User: How can an antibody grip a helical surface where positive and negative charges sit among exposed aromatic and aliphatic side chains? The target is a DUF86 domain-containing protein from an uncultured Methanobrevibacter, and the binder is an Fv.

Target sequence: MKDDDKKAIERIIYYCDRLHEHVLAFGNSKDEYIINKQYQDACSLVIIQIGEQVGRLSEEFKNQHCDIDWTGIKGMRNVHAHNYDKVMFDVAWESITEDVPELRDYLEKLI

Starting design: VH: EVQLVESGGGLVQPGGSLRLSCAASGFTSDYTVDHWVRQAPGKGLEWVAEFFTNYDIRYYADSVKGRFTISADTSKNTAYLQMNSLRAEDTAVYYCARLDFDLDDDDYVGLFDYWGQGTLVTVSS VL: DIQMTQSPSSLSASVGDRVTITCRASQSIFDFVAWYQQKPGKAPKLLIYSADDLESGVPSRFSGSRSGTDFTLTISSLQPEDFATYYCQQYYSKPPTFGQGTKVEIK

Predicted starting complex, target first:
């Protein structure tokens, strides 16, 4: 594994853990997430950072790990960064509580 | 010029209270995390509390949880540490520290980029 | 909590010496380590972050490295202004924790 890819993976894991910390701090409740703008904004900050780190992964690495929807992750980052008025927070909640923990566990096994 | 200036330290008896202030100036970032870090005389550094003001998220060291409260007044660019039920082991120089960051930057949150000069708190009979 | 075990507690060195200070983390923290310099009566100053990245304005004689959970601060040629106490700090998880410090003294 290239050093730059390993560093990006470590940062992705770090931000996945930050996102989980926000869920613990605000409360593991979809209803609370949907109505609380500070909760939404805090999580969106981390979602953007995860996407930035995914963008630093080599194409070779992403091709070797095509089970991960890299394009979907980048697309989610782009909506949260550039089109925030179009974020579907019910979909974002599922990503936060299901997809991100799965990504974290997948990447941790590679390092 | 970026500055952090602490005030409010002094001599207090056990069980007493003090409020520390940290006045900030020269910061331009949209995101800040305010911290308090203390150093007992002749000892190392101990993190005390954190406030991510943008999201109203606070964390405390176990040694101070329930006794200390971190807060901020963003209109005055000032962070505060309310210290209640003070003990002899709380005697230390208290530093405020701040991390600023931008969304375009890939730097990590949790660093202490900027520090004040510290204010001494002495808890003694 | 993640422990940062720093060594040595103190060292004596001459101007021009190569100085090495180490920290060991009690668990994996990747590269989420910072190094600080503290002079008597002053606040700490950030030198290195991300294990090996130099903070702006810090002289290039300072460097950091990582090997697993072992982290090293190196001063390639010690200068008179480098006599201070140095601290490592992990910022991977809360609470952020510091090593106990290394006092660098003139020989």
């Amino acid at each position: 594994m290239k050093d730059d890819d390993k560093k990006a993976i470590e940062r992705i894991i770090y931000y996945c853990d930050r996102l989980h910390e926000h869920v613990l701090a605000f409360g593991n409740s979809k209803d609370e997430y949907i109505i609380n703008k500070q909760y939404q904004d805090a999580c969106s900050l981390v979602i953007i950072q995860i996407g930035e780190q995914v963008g630093r992964l080599s194409e070779e690495f992403k091709n070797q790990h095509c089970d991960i929807d890299w394009t979907g992750i980048k697309g989610m980052r782009n909506v949260h960064a550039h089109n925030y008025d179009k974020v579907m927070f019910d979909v974002a909640w599922e990503s936060i509580t299901e997809d991100v923990p799965e990504l974290r566990d997948y990447l941790e096994k590679l390092i | 010029e970026v500055q952090l200036v602490e005030s409010g330290g002094g001599l207090v008896q056990p069980g007493g209270s003090l409020r520390l202030s940290c006045a900030a100036s020269g910061f331009t970032s949209d995101y800040t995390v305010d911290h308090w870090v203390r150093q007992a005389p002749g000892k190392g550094l101990e993190w005390v509390a954190e406030f991510f003001t943008n999201y109203d998220i606070r964390y405390y060291a176990d040694s101070v949880k329930g006794r200390f409260t971190i807060s901020a007044d963003t209109s005055k660019n000032t962070a505060y540490l309310q210290m209640n039920s003070l003990r002899a082991e709380d005697t230390a120089v208290y530093y405020c520290a701040r991390l600023d960051f931008d969304l375009d930057d890939d730097d990590y949150v949790g660093l202490f980029d900027y520090w004040g000069q510290g204010t001494l708190v002495t808890v003694s009979s | 909590d993640i422990q940062m075990t720093q060594s040595p507690s103190s060292l004596s060195a001459s101007v021009g010496d190569r100085v090495t200070i180490t920290c060991r983390a009690s668990q994996s923290i990747f590269d989420f380590v910072a190094w600080y310099q503290q002079k008597p009566g002053k606040a700490p100053k950030l030198l290195i972050y991300s294990a090996d990245d130099l903070e702006s304005g810090v002289p290039s004689r300072f460097s950091g490295s990582r090997s697993g959970t072992d982290f090293t601060l190196t001063i390639s040629s010690l200068q008179p202004e480098d006599f201070a106490t140095y601290y490592c700090q992990q910022y991977y998880s809360k609470p952020p924790t510091f090593g106990q410090g290394t006092k660098v003294e003139i020989k």

Advisor: It has to cover the nonpolar patches without burying charges that lack partners. At the start, heavy-chain Y31, F52, Y55, F101 and L103 gather around target L45. Light-chain F30, F32 and Y92 lie along the helix bearing target I13 and Y14, with charged residues nearby.

Every structure and binding effect described here is computed, and none is measured. Numbering runs sequentially along each chain, and each design is compared with the parent, the best design so far.

User: What does heavy-chain G110D do in CDR-H3?

Advisor: It gives a predicted gain. The glycine has no steady contact, whereas the aspartate forms a salt bridge with target R18, probably supplying a useful counter-charge. Elsewhere, heavy-chain D56, Y59 and Y108 gain contacts with target Q38, H22 and Y14, respectively. This design becomes the parent.

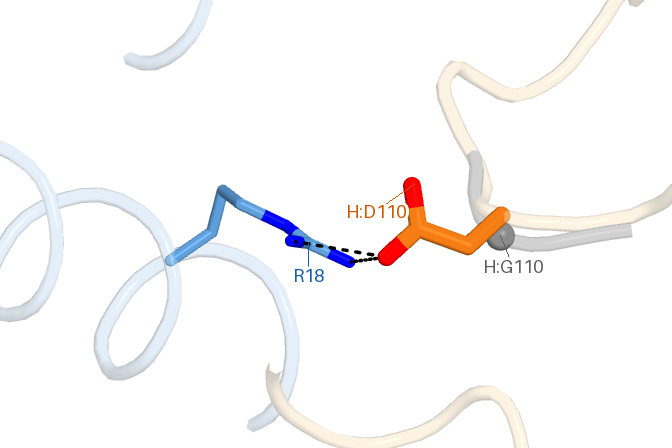
Heavy-chain G110D beside target R18, with the old side chain gray, the new one orange and target residues blue. The close-ups each come from a single predicted structure, whose polar contacts are dashed; a bond that most other predictions lack is treated as absent in the text.

User: And light-chain S50R, in CDR-L2?

Advisor: That design scores below the parent. The serine hydrogen-bonds to target R11, and the arginine replaces that bond with a positive charge near another positive charge. Repulsion is the likely cost, and the serine stays.

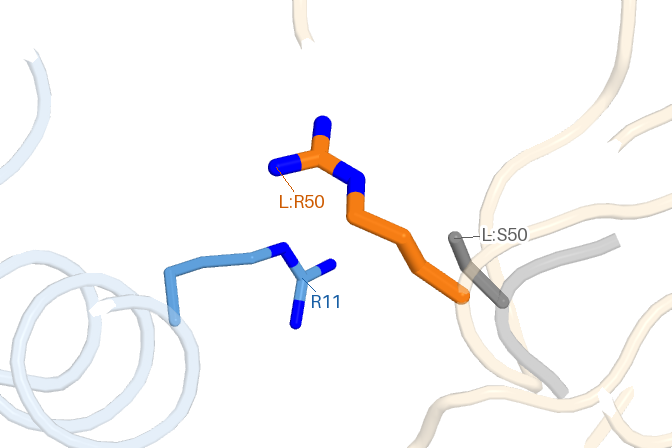
Light-chain S50R beside target R11.

User: What about light-chain Y91D/K94L, in CDR-L3?

Advisor: The pair is expected to hurt and is dropped. Light-chain Y91 only grazes target Y14 and R18, and the aspartate just brushes Y14. Leucine at 94 rests against target R18, removing a like-charge pairing but giving up the lysine's contacts with target E21. Heavy-chain Y108 also shifts, losing its backbone hydrogen bond to target Y14. Neither edit can be blamed separately.

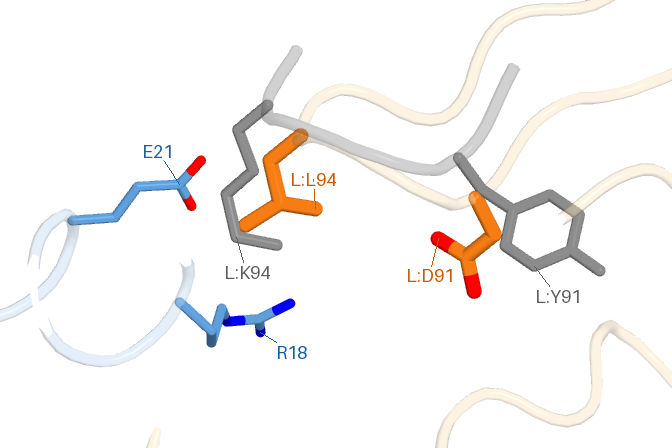
Light-chain Y91D/K94L with target R18 and E21.

User: How does light-chain F32Y fare in CDR-L1?

Advisor: It brings a large predicted loss. The phenylalanine lies against target R11 and Y14, but with tyrosine the complex cannot be placed reliably, so there are no new contacts to interpret. The added hydroxyl may lack room or a bonding partner. Phenylalanine remains.

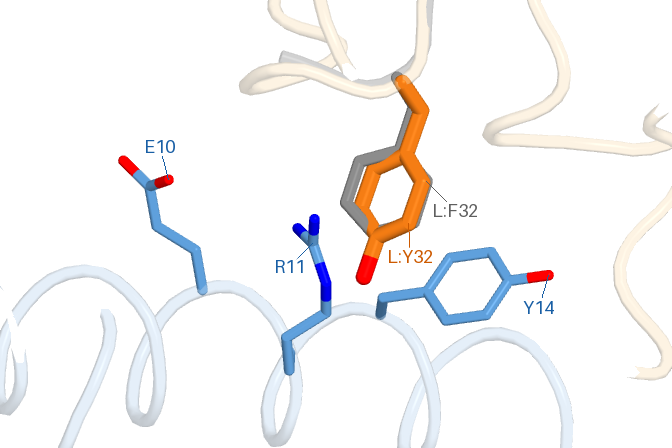
Light-chain F32Y laid onto the parent's pose, with target E10, R11 and Y14.

User: What happens with light-chain S50Y?

Advisor: It scores level with the parent, which is kept. The ring leans on target R11 in place of the serine's hydrogen bond, while the heavy-chain contacts gained with target Q38, H22 and Y14 disappear. Taken with S50R, this suggests the position tolerates bulk more readily than positive charge.

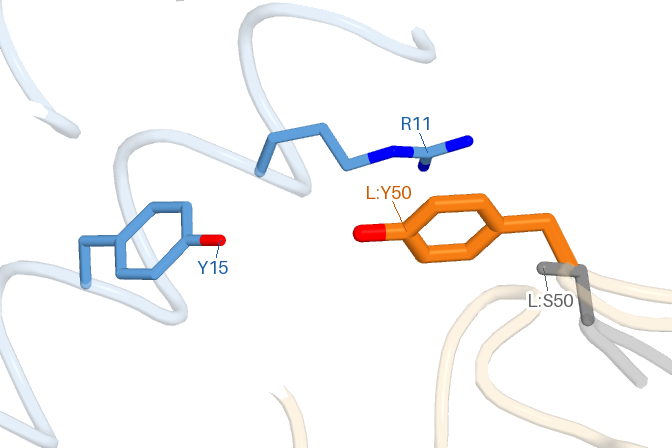
Light-chain S50Y with target R11 and Y15.

User: And heavy-chain Y55F with light-chain S93R?

Advisor: Together they are expected to help. In CDR-H2, the phenylalanine keeps the tyrosine's contacts with target D41 and L45 and adds A42, a plausible fit for a less polar ring. In CDR-L3, the serine scarcely reaches target E21, whereas the arginine forms a salt bridge with target D17, though near positive R104. Some heavy-chain contacts lapse, including F52 against target L45. The credit cannot be divided, and both edits enter the parent.

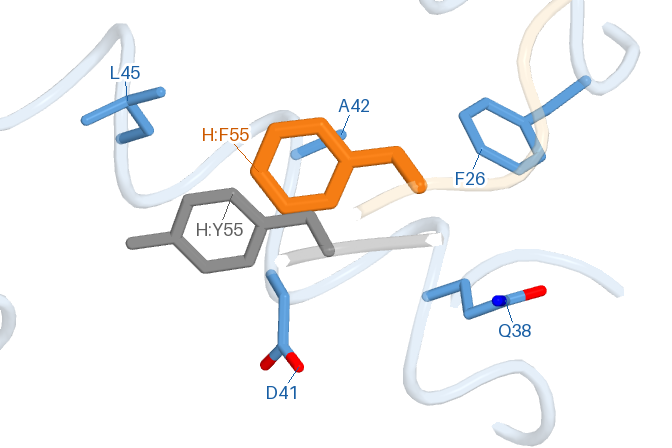
Heavy-chain Y55F with target F26, Q38, D41, A42 and L45.

User: What comes of light-chain F30T/F32Y, both in CDR-L1?

Advisor: This design scores far below the parent and is set aside. Light-chain F30 spans target E10, I13 and I111, but threonine reaches only E10. Tyrosine at 32 still meets target R11 and Y14, while light-chain Y92 loses its hydrogen bond to target D17. F32Y alone already gives a large predicted loss, so the threonine's share is unclear.

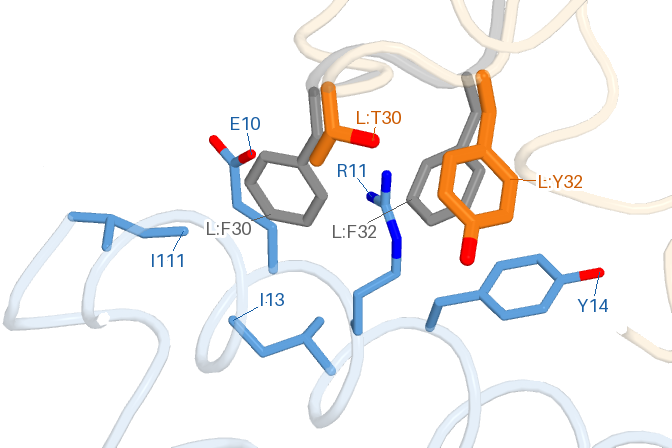
Light-chain F30T/F32Y with target E10, R11, I13, Y14 and I111.

User: How about heavy-chain D106S with light-chain F30L?

Advisor: The result is a predicted loss, so neither is kept. In CDR-H3, the serine gives up a salt bridge with target R56 and only skims Q49. The leucine, like threonine before it, touches target E10 but misses I13 and I111. Either the missing charge pair or the reduced hydrophobic cover could be responsible.

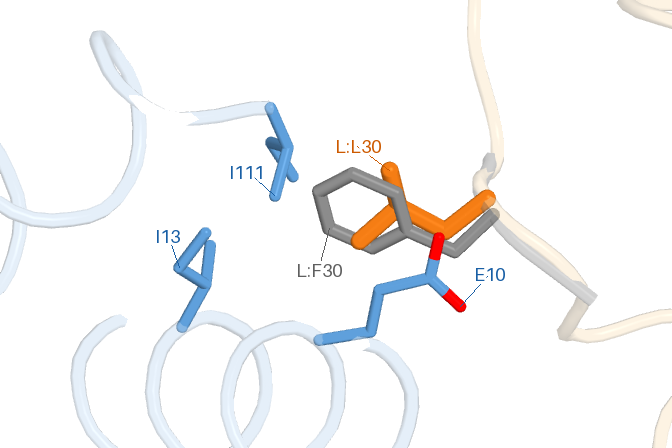
Light-chain F30L with target E10, I13 and I111.

User: What does light-chain D31M do in CDR-L1?

Advisor: It scores above the parent and is carried forward. The aspartate pairs with target R11 but also sits near negative E10. Methionine lies along target K7 and R11, with a backbone hydrogen bond to E10. It probably relieves repulsion while covering the hydrocarbon stems of those basic residues. Light-chain D52 and D53 also gain salt bridges with target K7, and heavy-chain V109 gains a backbone hydrogen bond to target Y14, although light-chain F32 and Y92 lose some packing.

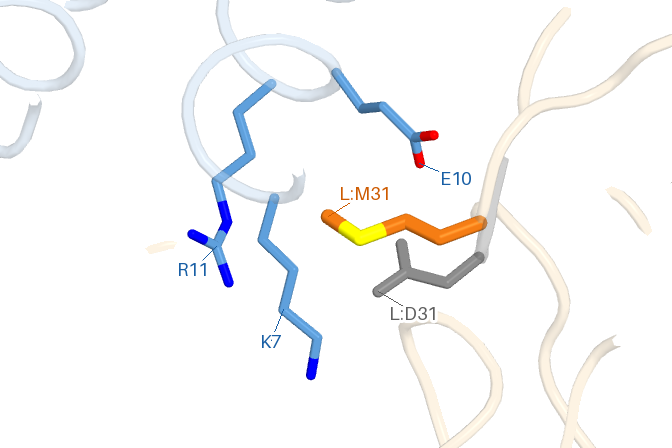
Light-chain D31M with target K7, E10 and R11.

User: And heavy-chain N54T/L103V?

Advisor: The prediction is essentially unchanged, and the parent stands. In CDR-H2, a glancing contact with target Q38 becomes a backbone hydrogen bond. In CDR-H3, valine meets target L45 and I48 just as leucine does, so a smaller aliphatic side chain seems adequate there.

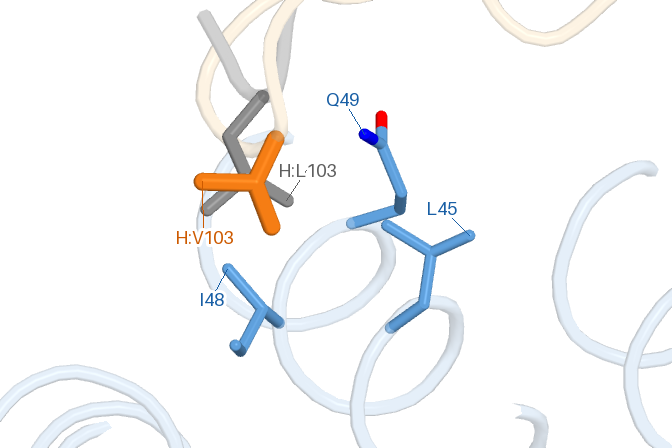
Heavy-chain L103V with target L45, I48 and Q49.

User: What about heavy-chain Y108A/V109M, in CDR-H3?

Advisor: There is no clear predicted gain or loss, and the edits are not adopted. Alanine gives up the tyrosine's hydrogen bond to target R11 and its packing against R11 and Y14. Methionine settles against target Y15, replacing the valine's contacts with Y14 and R18. The contacts do not explain why so much can go at no apparent cost.

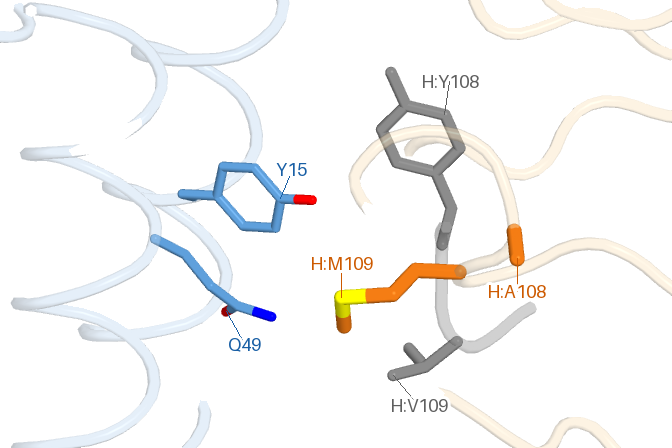
Heavy-chain Y108A/V109M with target Y15 and Q49, the parent laid onto the new pose.

User: How does heavy-chain D106E/V109L compare?

Advisor: It scores about even, so the parent is retained. The longer glutamate keeps the salt bridge with target R56 and adds one with R11, but loses the aspartate's hydrogen bond to Q53. Leucine preserves the valine's backbone bond to target Y14 and its contact with R18. Both edits conserve the side chain's chemistry, which may be why little changes.

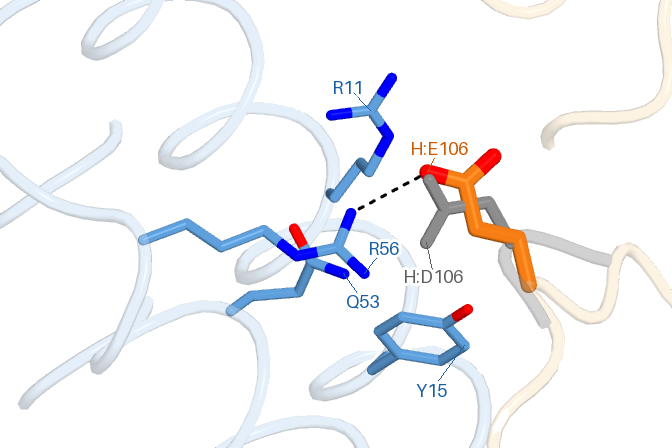
Heavy-chain D106E with target R11, Y15, Q53 and R56.

User: And light-chain R93K?

Advisor: It is expected neither to help nor to hurt, and arginine stays. In this parent the arginine no longer bridges to target D17 and merely sits near positive R104. Lysine makes no lasting contact, so the earlier salt bridge seems dispensable by this stage.

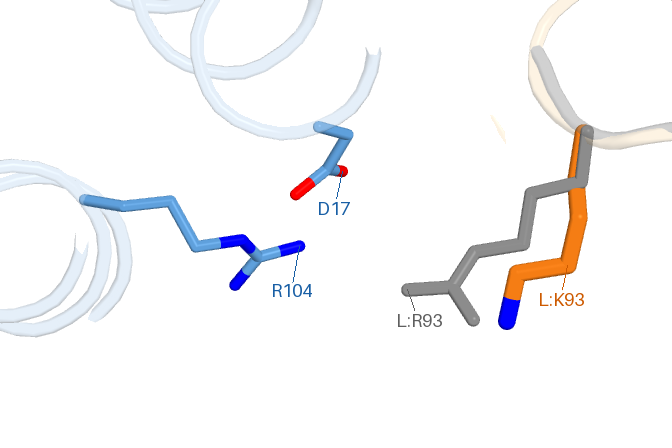
Light-chain R93K with target D17 and R104.

User: What happens with heavy-chain I57V/L103R?

Advisor: The pair scores below the parent and is discarded. In CDR-H2, valine keeps the isoleucine's contact with target F26 but loses H22. Arginine still lies against target L45 and I48, and adds hydrogen bonds with Q49 and the backbone of A81. However, heavy-chain D107 and V109 lose their backbone bonds to target Y15 and Y14. Fitting a long, charged side chain beside a hydrophobic patch may disturb CDR-H3, though the valine could also contribute.

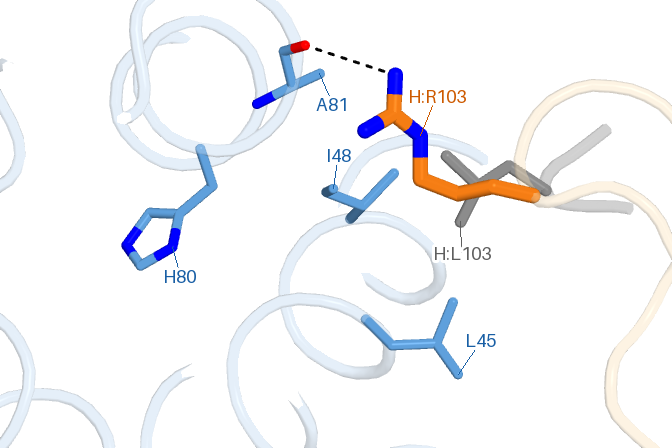
Heavy-chain L103R with target L45, I48, H80 and A81.

User: What about heavy-chain D106G with light-chain D53S?

Advisor: These edits bring a predicted loss and are left out. Glycine forfeits the bonds to target Q53 and R56, hardly reaching Q49, and the serine in CDR-L2 loses the salt bridge with target K7. The backbone bonds from CDR-H3 to target Y14 and Y15 also go. Removing acids opposite basic residues probably matters, but their separate effects are unknown.

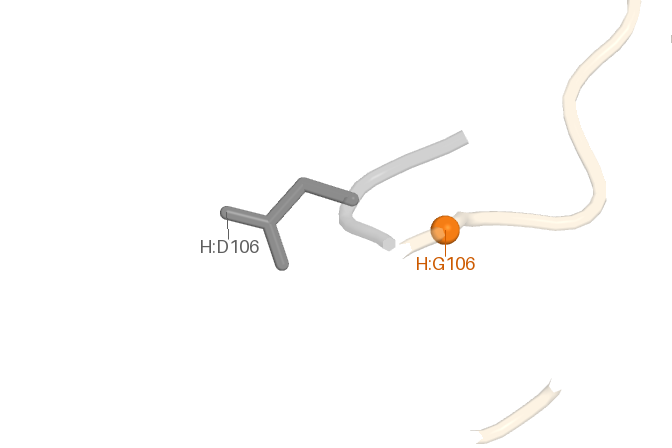
Heavy-chain D106G, the parent laid onto the new pose, with no target residue close enough to draw.

User: And light-chain F32G?

Advisor: It is expected to hurt greatly, so phenylalanine stays. The ring rests against target E10 and Y14 in this parent, and glycine holds no steady contact. Heavy-chain D106 and D107 also lose their bonds to the target. With the tyrosine results, this suggests a snug site that needs a ring but cannot accommodate its hydroxyl.

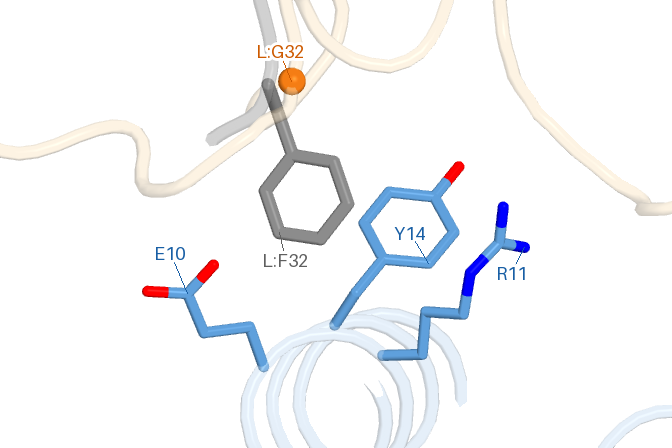
Light-chain F32G with target E10, R11 and Y14.

User: Which design is best overall?

Advisor: It is the one combining heavy-chain Y55F/G110D with light-chain D31M/S93R. It scores far above the start, and its interface is predicted with confidence.

Final design: VH: EVQLVESGGGLVQPGGSLRLSCAASGFTSDYTVDHWVRQAPGKGLEWVAEFFTNFDIRYYADSVKGRFTISADTSKNTAYLQMNSLRAEDTAVYYCARLDFDLDDDDYVDLFDYWGQGTLVTVSS VL: DIQMTQSPSSLSASVGDRVTITCRASQSIFMFVAWYQQKPGKAPKLLIYSADDLESGVPSRFSGSRSGTDFTLTISSLQPEDFATYYCQQYYRKPPTFGQGTKVEIK

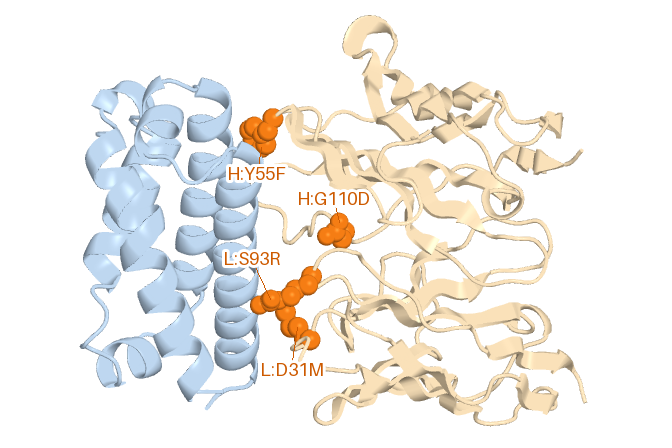
The whole final complex, with the target pale blue, the binder pale orange and side chains that differ from the start as orange spheres.

User: So what does this target want from a binder?

Advisor: The predictions favor nonpolar cover in two areas. Light-chain F32 against target E10 and Y14 is the clearest requirement, flanked by F30 reaching target I13 and I111, and by uncharged M31 along target K7 and R11. Around target L45, they favor the aromatic cluster of heavy-chain Y31, F52, F55 and F101, with an aliphatic residue at 103.

They also favor acids facing the target's basic residues, most clearly heavy-chain D110 opposite R18. Paired edits give more tentative support to aspartate or glutamate at heavy-chain 106 opposite target R56, and to light-chain D53 opposite target K7. Heavy-chain 108 and 109 appear tolerant, and light-chain 93 accepts either arginine or lysine.

The edits to avoid are tyrosine or glycine at light-chain 32 and arginine at light-chain 50. With less certainty, the predictions also argue against shrinking light-chain F30, removing those acids or putting arginine at heavy-chain 103.